# Shaping a minibinder against a DsrE family protein

The starting design is an 89-residue minibinder that lays its β-strands across helices and loops of a DsrE family protein from unclassified Nitrospinota.

Target sequence: MKHVAVVIRKSPFNTCRNSEALRMTVGLTLADNAITVIFREEGVYTLLATQPSLIGSLGFDKHLETLQLLNVRVVAERESLEERKLSALKWDVERLARTEIARLLAEAEAIICY

Starting binder sequence: GSWRNFIINLTRNGNIFIIKDDVLLGQGPASSSELWKKLPKEIADLFKKIVKEYGDKAEIIIHPINEKDELEVILKYDDGTIETKIYKL

Folding the sequences together gives this model.
């Protein structure tokens, strides 16, 4: 078992990058890896609730659902949320301090940044 | 609706979006988005002014901070520096 951190730090808007990152992360679970997905900086916007007319247009919701069904650890950086005034999210994820995120990254055997 | 609980943002890749009452109402490229028309005129004018000055340098976050029509503008630069400005409508 390899401990892998997948870091998503860029905005989900006007790109398929975060959808592709989450799809790849689902794939990594099939190889007996212990995965932690970490949202930081503009990547935290991936976790927002959207009005019904926008659901599905962003392309990543089904991958997040799959990761949660697979009990993959999903974390949002607390400071990234606070600095952007975000309190409500669609997804019930762990909110860890930046220092705790640094510890997770230091302990990971592999880090994949998107 | 009431424009007392909102966030308006310019992302580093040039996308604008609006959160109102904790829900994303819309997003799109700043260059062609119709989202400017969804904002009250005074807020849209301020946002356009801030985007012109800082939009190539920083992520921009605008939100209300009190009942007196004051808005906080947060500029997050690529080097990690955060600058905050207060504007009155």

All structures and binding effects described here are computed predictions, not measurements.

On one side of the interface, binder Phe17 and Leu24 rest against target Phe13, and the backbone of Leu24 hydrogen-bonds to target Ala49 and Gln51. Binder Asn9 and Glu59 both hydrogen-bond to target Tyr45. The other side is charged: binder Glu59, Glu72 and Lys76 form salt bridges with target Arg84, Lys85 and Glu83, respectively.

Each design below mutates the binder and is compared with the baseline, the best design up to that point.

## 1. Position 76

What happens on mutating lysine 76 to phenylalanine, in the fifth strand?

Prediction: A large loss. Lys76 pairs with target Glu83 and lies against the similarly charged Arg84. Phenylalanine removes that possible repulsion but also the salt bridge, and the binder can no longer be placed reliably. The attraction probably matters more.

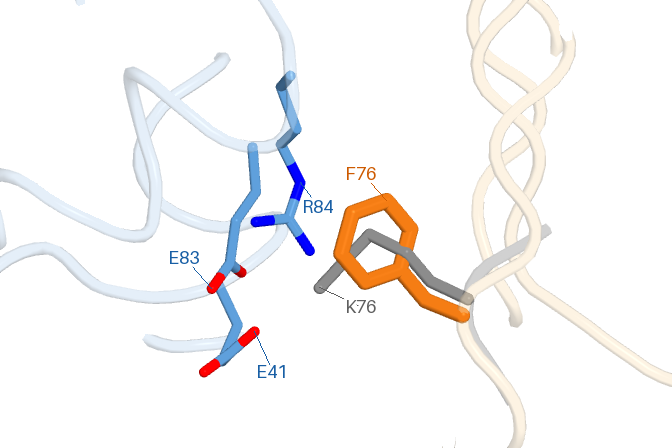
Lysine 76 to phenylalanine, overlaid on the earlier pose near target Glu41, Glu83 and Arg84, with the old side chain gray, the new one orange and target residues blue. In every panel, a dashed line is a polar contact in that particular model; the text follows the consensus of the predictions, so the two can differ.

## 2. Position 22

How does the binder respond to trimming loop residue aspartate 22 to alanine?

Prediction: The mutation is predicted to be strongly deleterious. Asp22 touches only target Ala88, yet the alanine variant has no dependable binding mode. That small contact does not explain so large an effect.

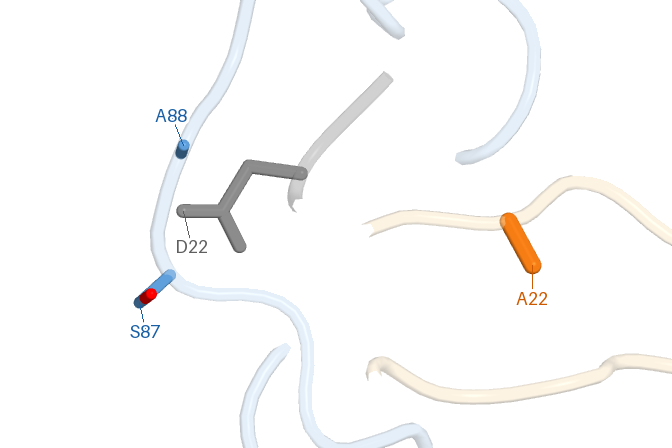
Aspartate 22 to alanine, overlaid on the earlier pose beside target Ser87 and Ala88.

## 3. Position 19

What comes of shortening isoleucine 19 to valine, in the second strand?

Prediction: A gain, and this design becomes the baseline. Ile19 touches target Leu48, whereas Val19 meets both Leu48 and Tyr45 as the binder shifts. Binder Thr11 and Asn13 gain hydrogen bonds to target Glu42, while binder Arg12 lets go of it. One carbon fewer may let the sheet settle differently while keeping the spot hydrophobic.

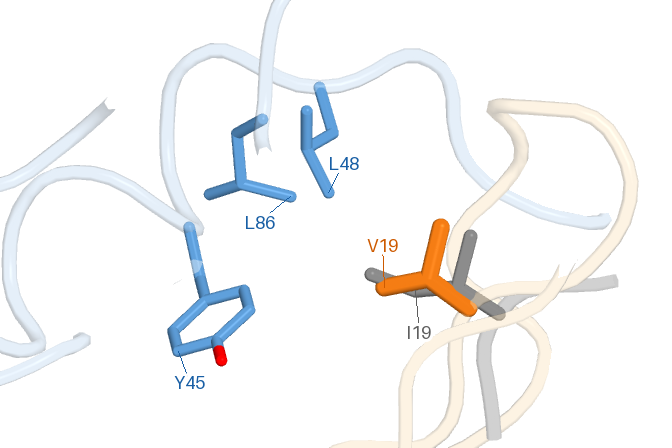
Isoleucine 19 to valine, with target Tyr45, Leu48 and Leu86.

## 4. Positions 74 and 76

What if the fifth strand takes two mutations, isoleucine 74 to threonine and lysine 76 to isoleucine?

Prediction: Together they bring a large predicted loss. Position 74 trades a faint contact with target Lys85 for one with Glu83. Binder Ile76 leans on target Arg84 but cannot keep the salt bridge to Glu83, and the pose shifts. The missing charge is a plausible cause, as in design 1, though the two mutations are not separated.

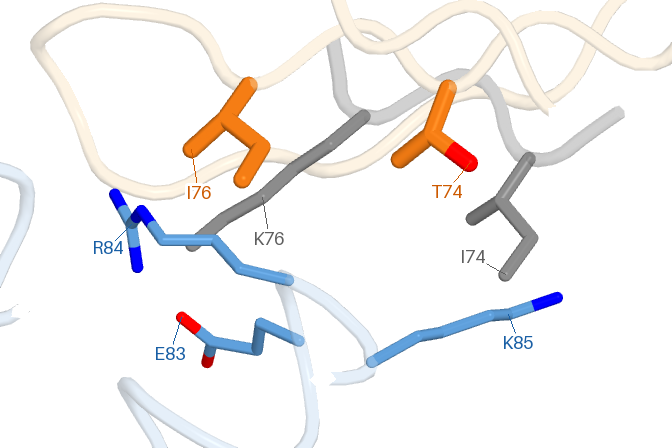
Lysine 76 to isoleucine and isoleucine 74 to threonine, with target Glu83, Arg84 and Lys85.

## 5. Positions 17 and 74

How do phenylalanine 17 to methionine and isoleucine 74 to methionine fare together?

Prediction: Strongly deleterious. In the baseline, second-strand Phe17 fits against target Ser11, Glu42 and Tyr45, while binder Ile74 only grazes target Lys85. The variant yields no trustworthy complex. Replacing a rigid ring with a flexible chain may loosen the fit, but either mutation could contribute.

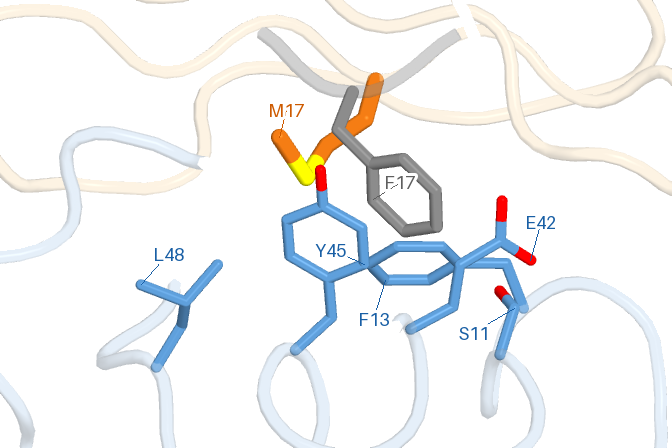
Phenylalanine 17 to methionine, among target Ser11, Phe13, Glu42, Tyr45 and Leu48.

## 6. Positions 9 and 61

What follows from asparagine 9 to proline in the first strand, with isoleucine 61 to glutamate in the fourth?

Prediction: A large loss. Asn9 hydrogen-bonds to target Tyr45 and Ile61 rests on target Arg84, but with both replaced the binder's placement is uncertain. Proline lacks a backbone amide hydrogen and may distort the strand. Glutamate could in principle pair with the arginine, yet it also adds negative charge beside binder Glu59.

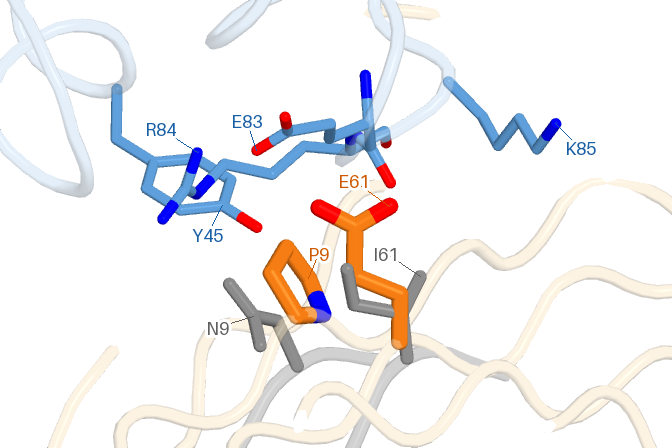
Isoleucine 61 to glutamate and asparagine 9 to proline, overlaid on the earlier pose near target Tyr45, Glu83, Arg84 and Lys85.

## 7. Positions 9 and 13

What about asparagine 9 to alanine, with asparagine 13 to aspartate in the adjoining loop?

Prediction: The pair is predicted to be beneficial and joins Val19 in the baseline. Ala9 gives up the hydrogen bond to target Tyr45, and Asp13 leaves target Glu42 to brush Ser11 and Phe13. As the pose shifts, binder Thr11 trades its hydrogen bond to target Glu42 for packing against Ser11 and Phe13, and binder Arg12 regains its backbone hydrogen bond to Glu42. This reseating may outweigh the lost bonds, although neither mutation can be credited alone.

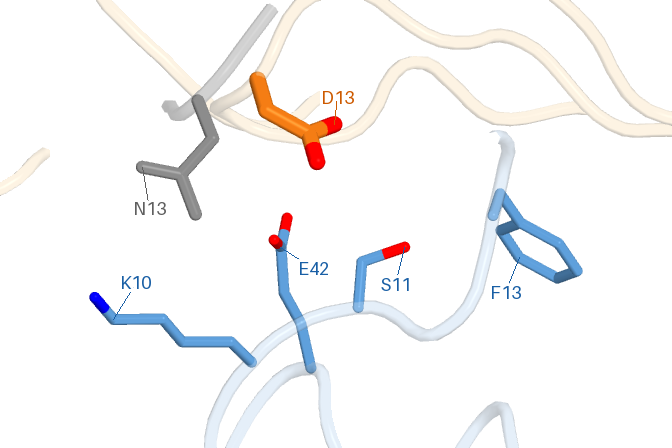
Asparagine 13 to aspartate, with target Lys10, Ser11, Phe13 and Glu42.

## 8. Positions 59 and 61

How does the fourth strand take glutamate 59 to tryptophan and isoleucine 61 to arginine?

Prediction: The predicted loss is large. Glu59 bonds with target Tyr45 and Arg84, and binder Ile61 supports that same arginine. No convincing pose emerges for the variant. A bulky ring in place of the acid, plus a positive charge facing Arg84, probably makes a poor match.

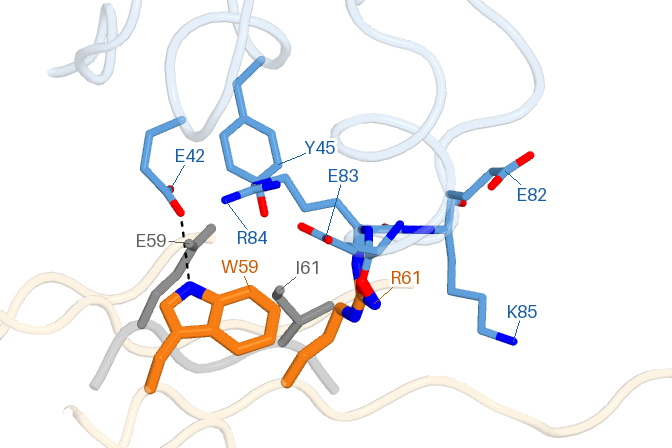
Isoleucine 61 to arginine and glutamate 59 to tryptophan, with target Glu42, Tyr45 and Glu82 through Lys85.

## 9. Position 72

What is the effect of glutamate 72 to tryptophan, in the fifth strand?

Prediction: Strongly deleterious. Glu72 forms a salt bridge with target Lys85, which a large neutral ring cannot reproduce, and the variant finds no reliable seat. Lost charge, added bulk or both may be responsible.

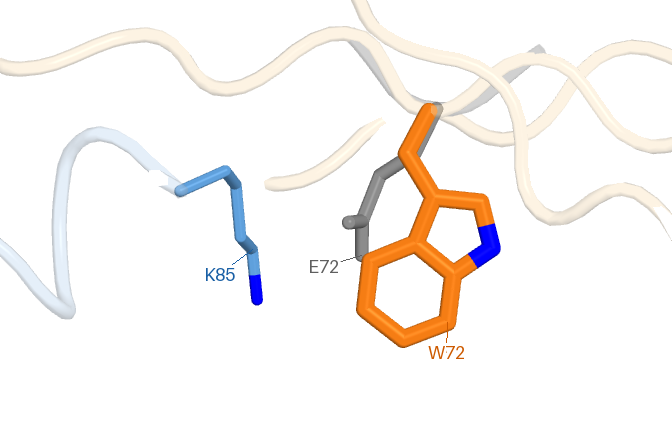
Glutamate 72 to tryptophan, overlaid on the earlier pose beside target Lys85.

## 10. Positions 13 and 82

Where does aspartate 13 to tryptophan lead, combined with isoleucine 82 to arginine in the sixth strand?

Prediction: To a large loss. Trp13 reaches target Lys10, but Arg82 hardly meets target Glu83, on which the isoleucine rests. Binder Thr11 and Asn15 also lose interactions with target Phe13, and binder Val19 parts from target Leu48. The new contact apparently cannot repay these losses, and an opposite charge nearby does not guarantee a salt bridge.

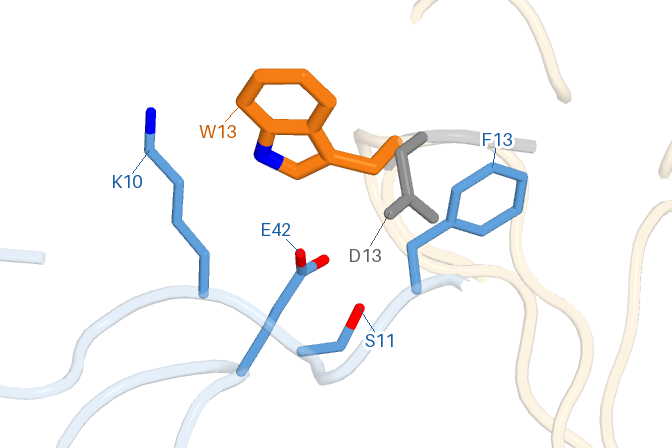
Aspartate 13 to tryptophan, with target Lys10, Ser11, Phe13 and Glu42.

## 11. Position 72

What happens with glutamate 72 to aspartate?

Prediction: This mutation is predicted to be strongly deleterious. Aspartate keeps the charge that pairs with target Lys85 but is one methylene shorter, and the complex becomes uncertain. Taken with design 9, this suggests that the salt bridge depends on reach as well as charge.

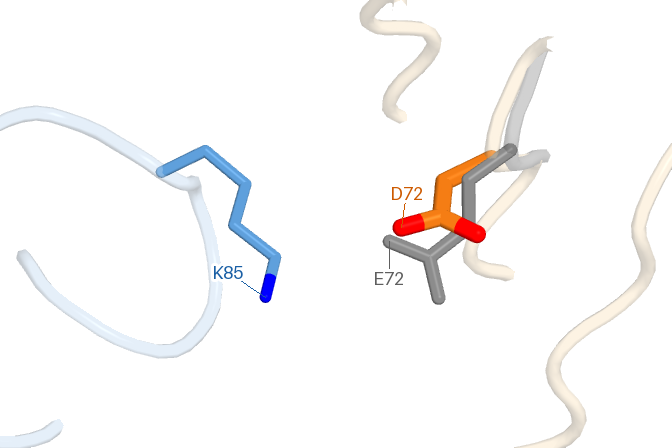
Glutamate 72 to aspartate, overlaid on the earlier pose beside target Lys85.

## 12. Position 61

How does isoleucine 61 to threonine compare with the baseline?

Prediction: About neutral, so the baseline keeps isoleucine. Ile61 lies against target Arg84, while the smaller Thr61 only skims it and Tyr45. Binder Lys76 stops touching target Arg84 and gains a salt bridge to Glu41, though it also nears the positive Arg98. These changes may roughly cancel.

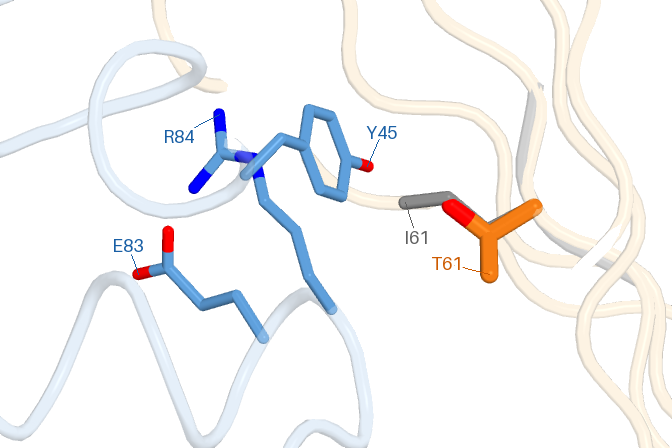
Isoleucine 61 to threonine, with target Tyr45, Glu83 and Arg84.

## 13. Position 23

What does valine 23 to threonine do in the third strand?

Prediction: It brings a predicted loss. Val23 sits against target Thr50 and Gln51, whereas threonine, similar in shape but polar, only grazes Gln51. Binder Asp22 gains a backbone hydrogen bond to target Gln51, but binder Leu24 loses its bond to target Ala49, and binder Val19 leaves target Leu48. The strand seems to fit this loop less well.

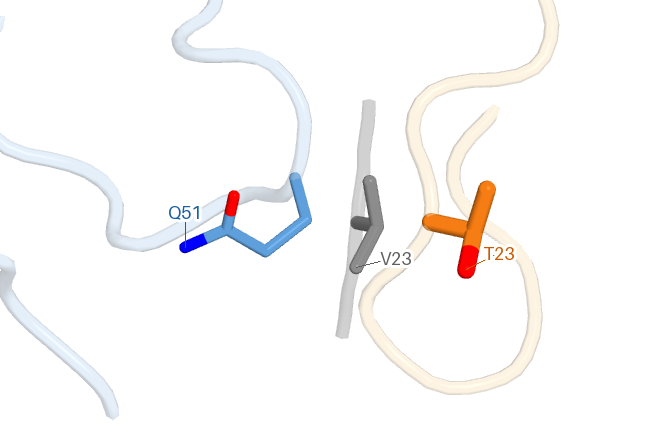
Valine 23 to threonine near target Gln51, with the old binder overlaid on the new pose.

## 14. Positions 22 and 27

What results from aspartate 22 to glycine, with glutamine 27 to tyrosine in the third strand?

Prediction: The pair is predicted to be roughly neutral and is not carried forward. Gly22 drops the contact with target Ala88 and lightly touches Ala49. Tyr27 preserves the packing against target Phe13 and Leu58 while hydrogen-bonding to Ser57 instead of the Asn14 backbone. The Ala88 contact thus looks dispensable here, which leaves design 2 unexplained.

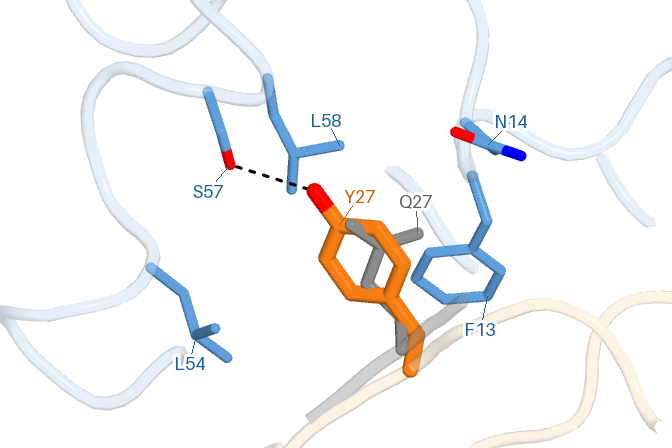
Glutamine 27 to tyrosine, with target Phe13, Asn14, Leu54, Ser57 and Leu58.

## 15. Position 23

How does valine 23 to methionine fare?

Prediction: A large loss. Although longer, Met23 misses target Thr50 and scarcely reaches Gln51. Binder Val19 and Pro29 also separate from target Leu48 and Asn14, respectively. Hydrophobic character alone does not appear to secure the fit here.

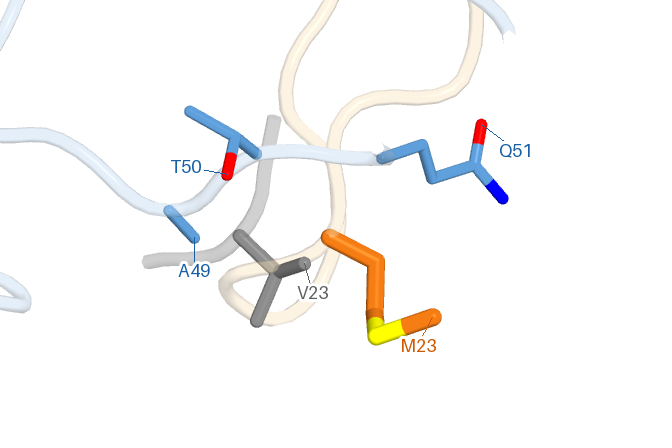
Valine 23 to methionine, with target Ala49, Thr50 and Gln51.

## 16. Positions 23 and 27

What if valine 23 to lysine accompanies glutamine 27 to alanine?

Prediction: Essentially no change, and the baseline stands. Lys23 keeps both contacts with target Thr50 and Gln51, unlike threonine or methionine, so holding them may matter more than side-chain class. Ala27 still touches target Phe13 but gives up Leu58 and the hydrogen bond to Asn14. One mutation could be masking the other's effect.

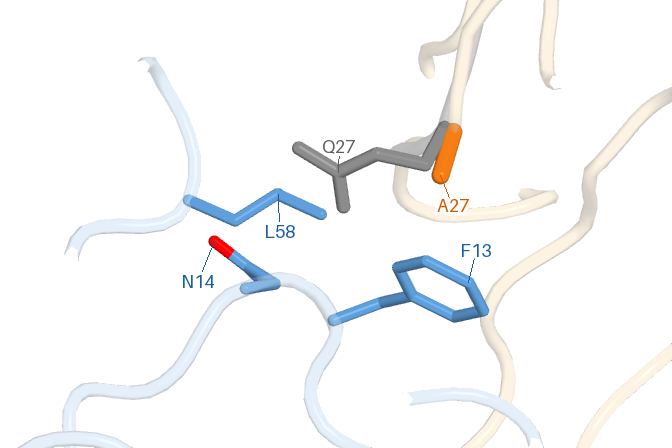
Glutamine 27 to alanine, with target Phe13, Asn14 and Leu58.

## 17. Positions 25 and 82

What comes of leucine 25 to asparagine in the third strand, together with isoleucine 82 to threonine?

Prediction: The combination is strongly deleterious. Leu25 only brushes target Gln51 and Leu54, and binder Ile82 rests on target Glu83, yet the variant has no well-defined pose. Two polar replacements might unsettle the binder's own sheet, but these modest contacts do not reveal the cause.

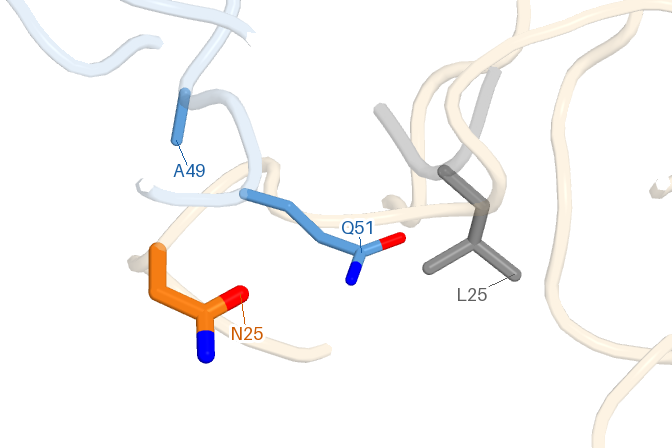
Leucine 25 to asparagine, overlaid on the earlier pose near target Ala49 and Gln51.

## 18. Position 24

What is the effect of enlarging leucine 24 to phenylalanine, in the third strand?

Prediction: A loss. Phe24 retains leucine's contacts with target Phe13, Thr50 and Leu54 and adds Leu48, but both backbone hydrogen bonds to Ala49 and Gln51 disappear. Binder Val19, Asp22 and Val23 each lose a contact too. The ring probably wedges the strand away from the target loop.

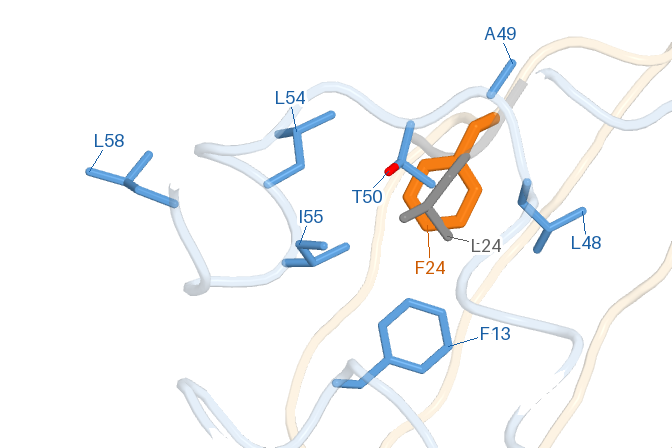
Leucine 24 to phenylalanine, among target Phe13, Leu48, Ala49, Thr50, Leu54, Ile55 and Leu58.

## 19. Positions 22 and 24

How does leucine 24 to phenylalanine behave alongside aspartate 22 to asparagine?

Prediction: The pair is predicted to be deleterious. Asn22 keeps the contact with target Ala88, but Phe24 again lacks the two backbone hydrogen bonds, and binder Val23 leaves target Thr50 and Gln51. The resemblance to design 18 points to phenylalanine as the likely cause.

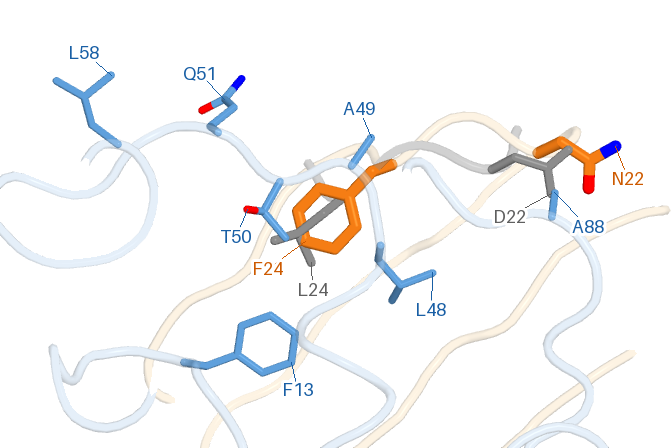
Leucine 24 to phenylalanine and aspartate 22 to asparagine, with target Phe13, Leu48 through Gln51, Leu58 and Ala88.

## What this target wants from a binder

The best overall is design 7, a large predicted gain over the start. It carries isoleucine 19 to valine, asparagine 9 to alanine and asparagine 13 to aspartate, and its interface is modelled with confidence.

Final binder sequence: GSWRNFIIALTRDGNIFIVKDDVLLGQGPASSSELWKKLPKEIADLFKKIVKEYGDKAEIIIHPINEKDELEVILKYDDGTIETKIYKL

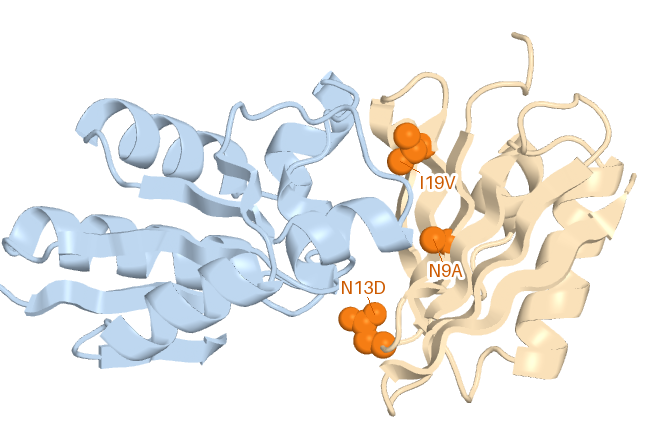
The whole final complex, with the target pale blue, the binder pale orange and side chains that differ from the start as orange spheres.

The predictions favor a closely fitted, largely hydrophobic surface over target Phe13, Tyr45 and Leu48, supplied by binder Thr11, aromatic Phe17, compact Val19 and Leu24. Leucine at 24 allows backbone hydrogen bonds to target Ala49 and Gln51, and its neighbor at 23 does best when it stays against target Thr50 and Gln51, as valine does. Binder Ala9 and Asp13 are favored as a pair.

Across target Glu83, Arg84 and Lys85, the predictions favor complementary charges with enough reach: binder Lys76, Glu59 and Glu72. There appears to be some freedom at binder position 27, varied only in pairs, and threonine is tolerated at 61.

They disfavor removing those charges, shortening binder Glu72, placing phenylalanine at 24, threonine or methionine at 23, and alanine at 22. On this surface, preserving salt bridges and backbone pairing is expected to serve binding better than adding bulk.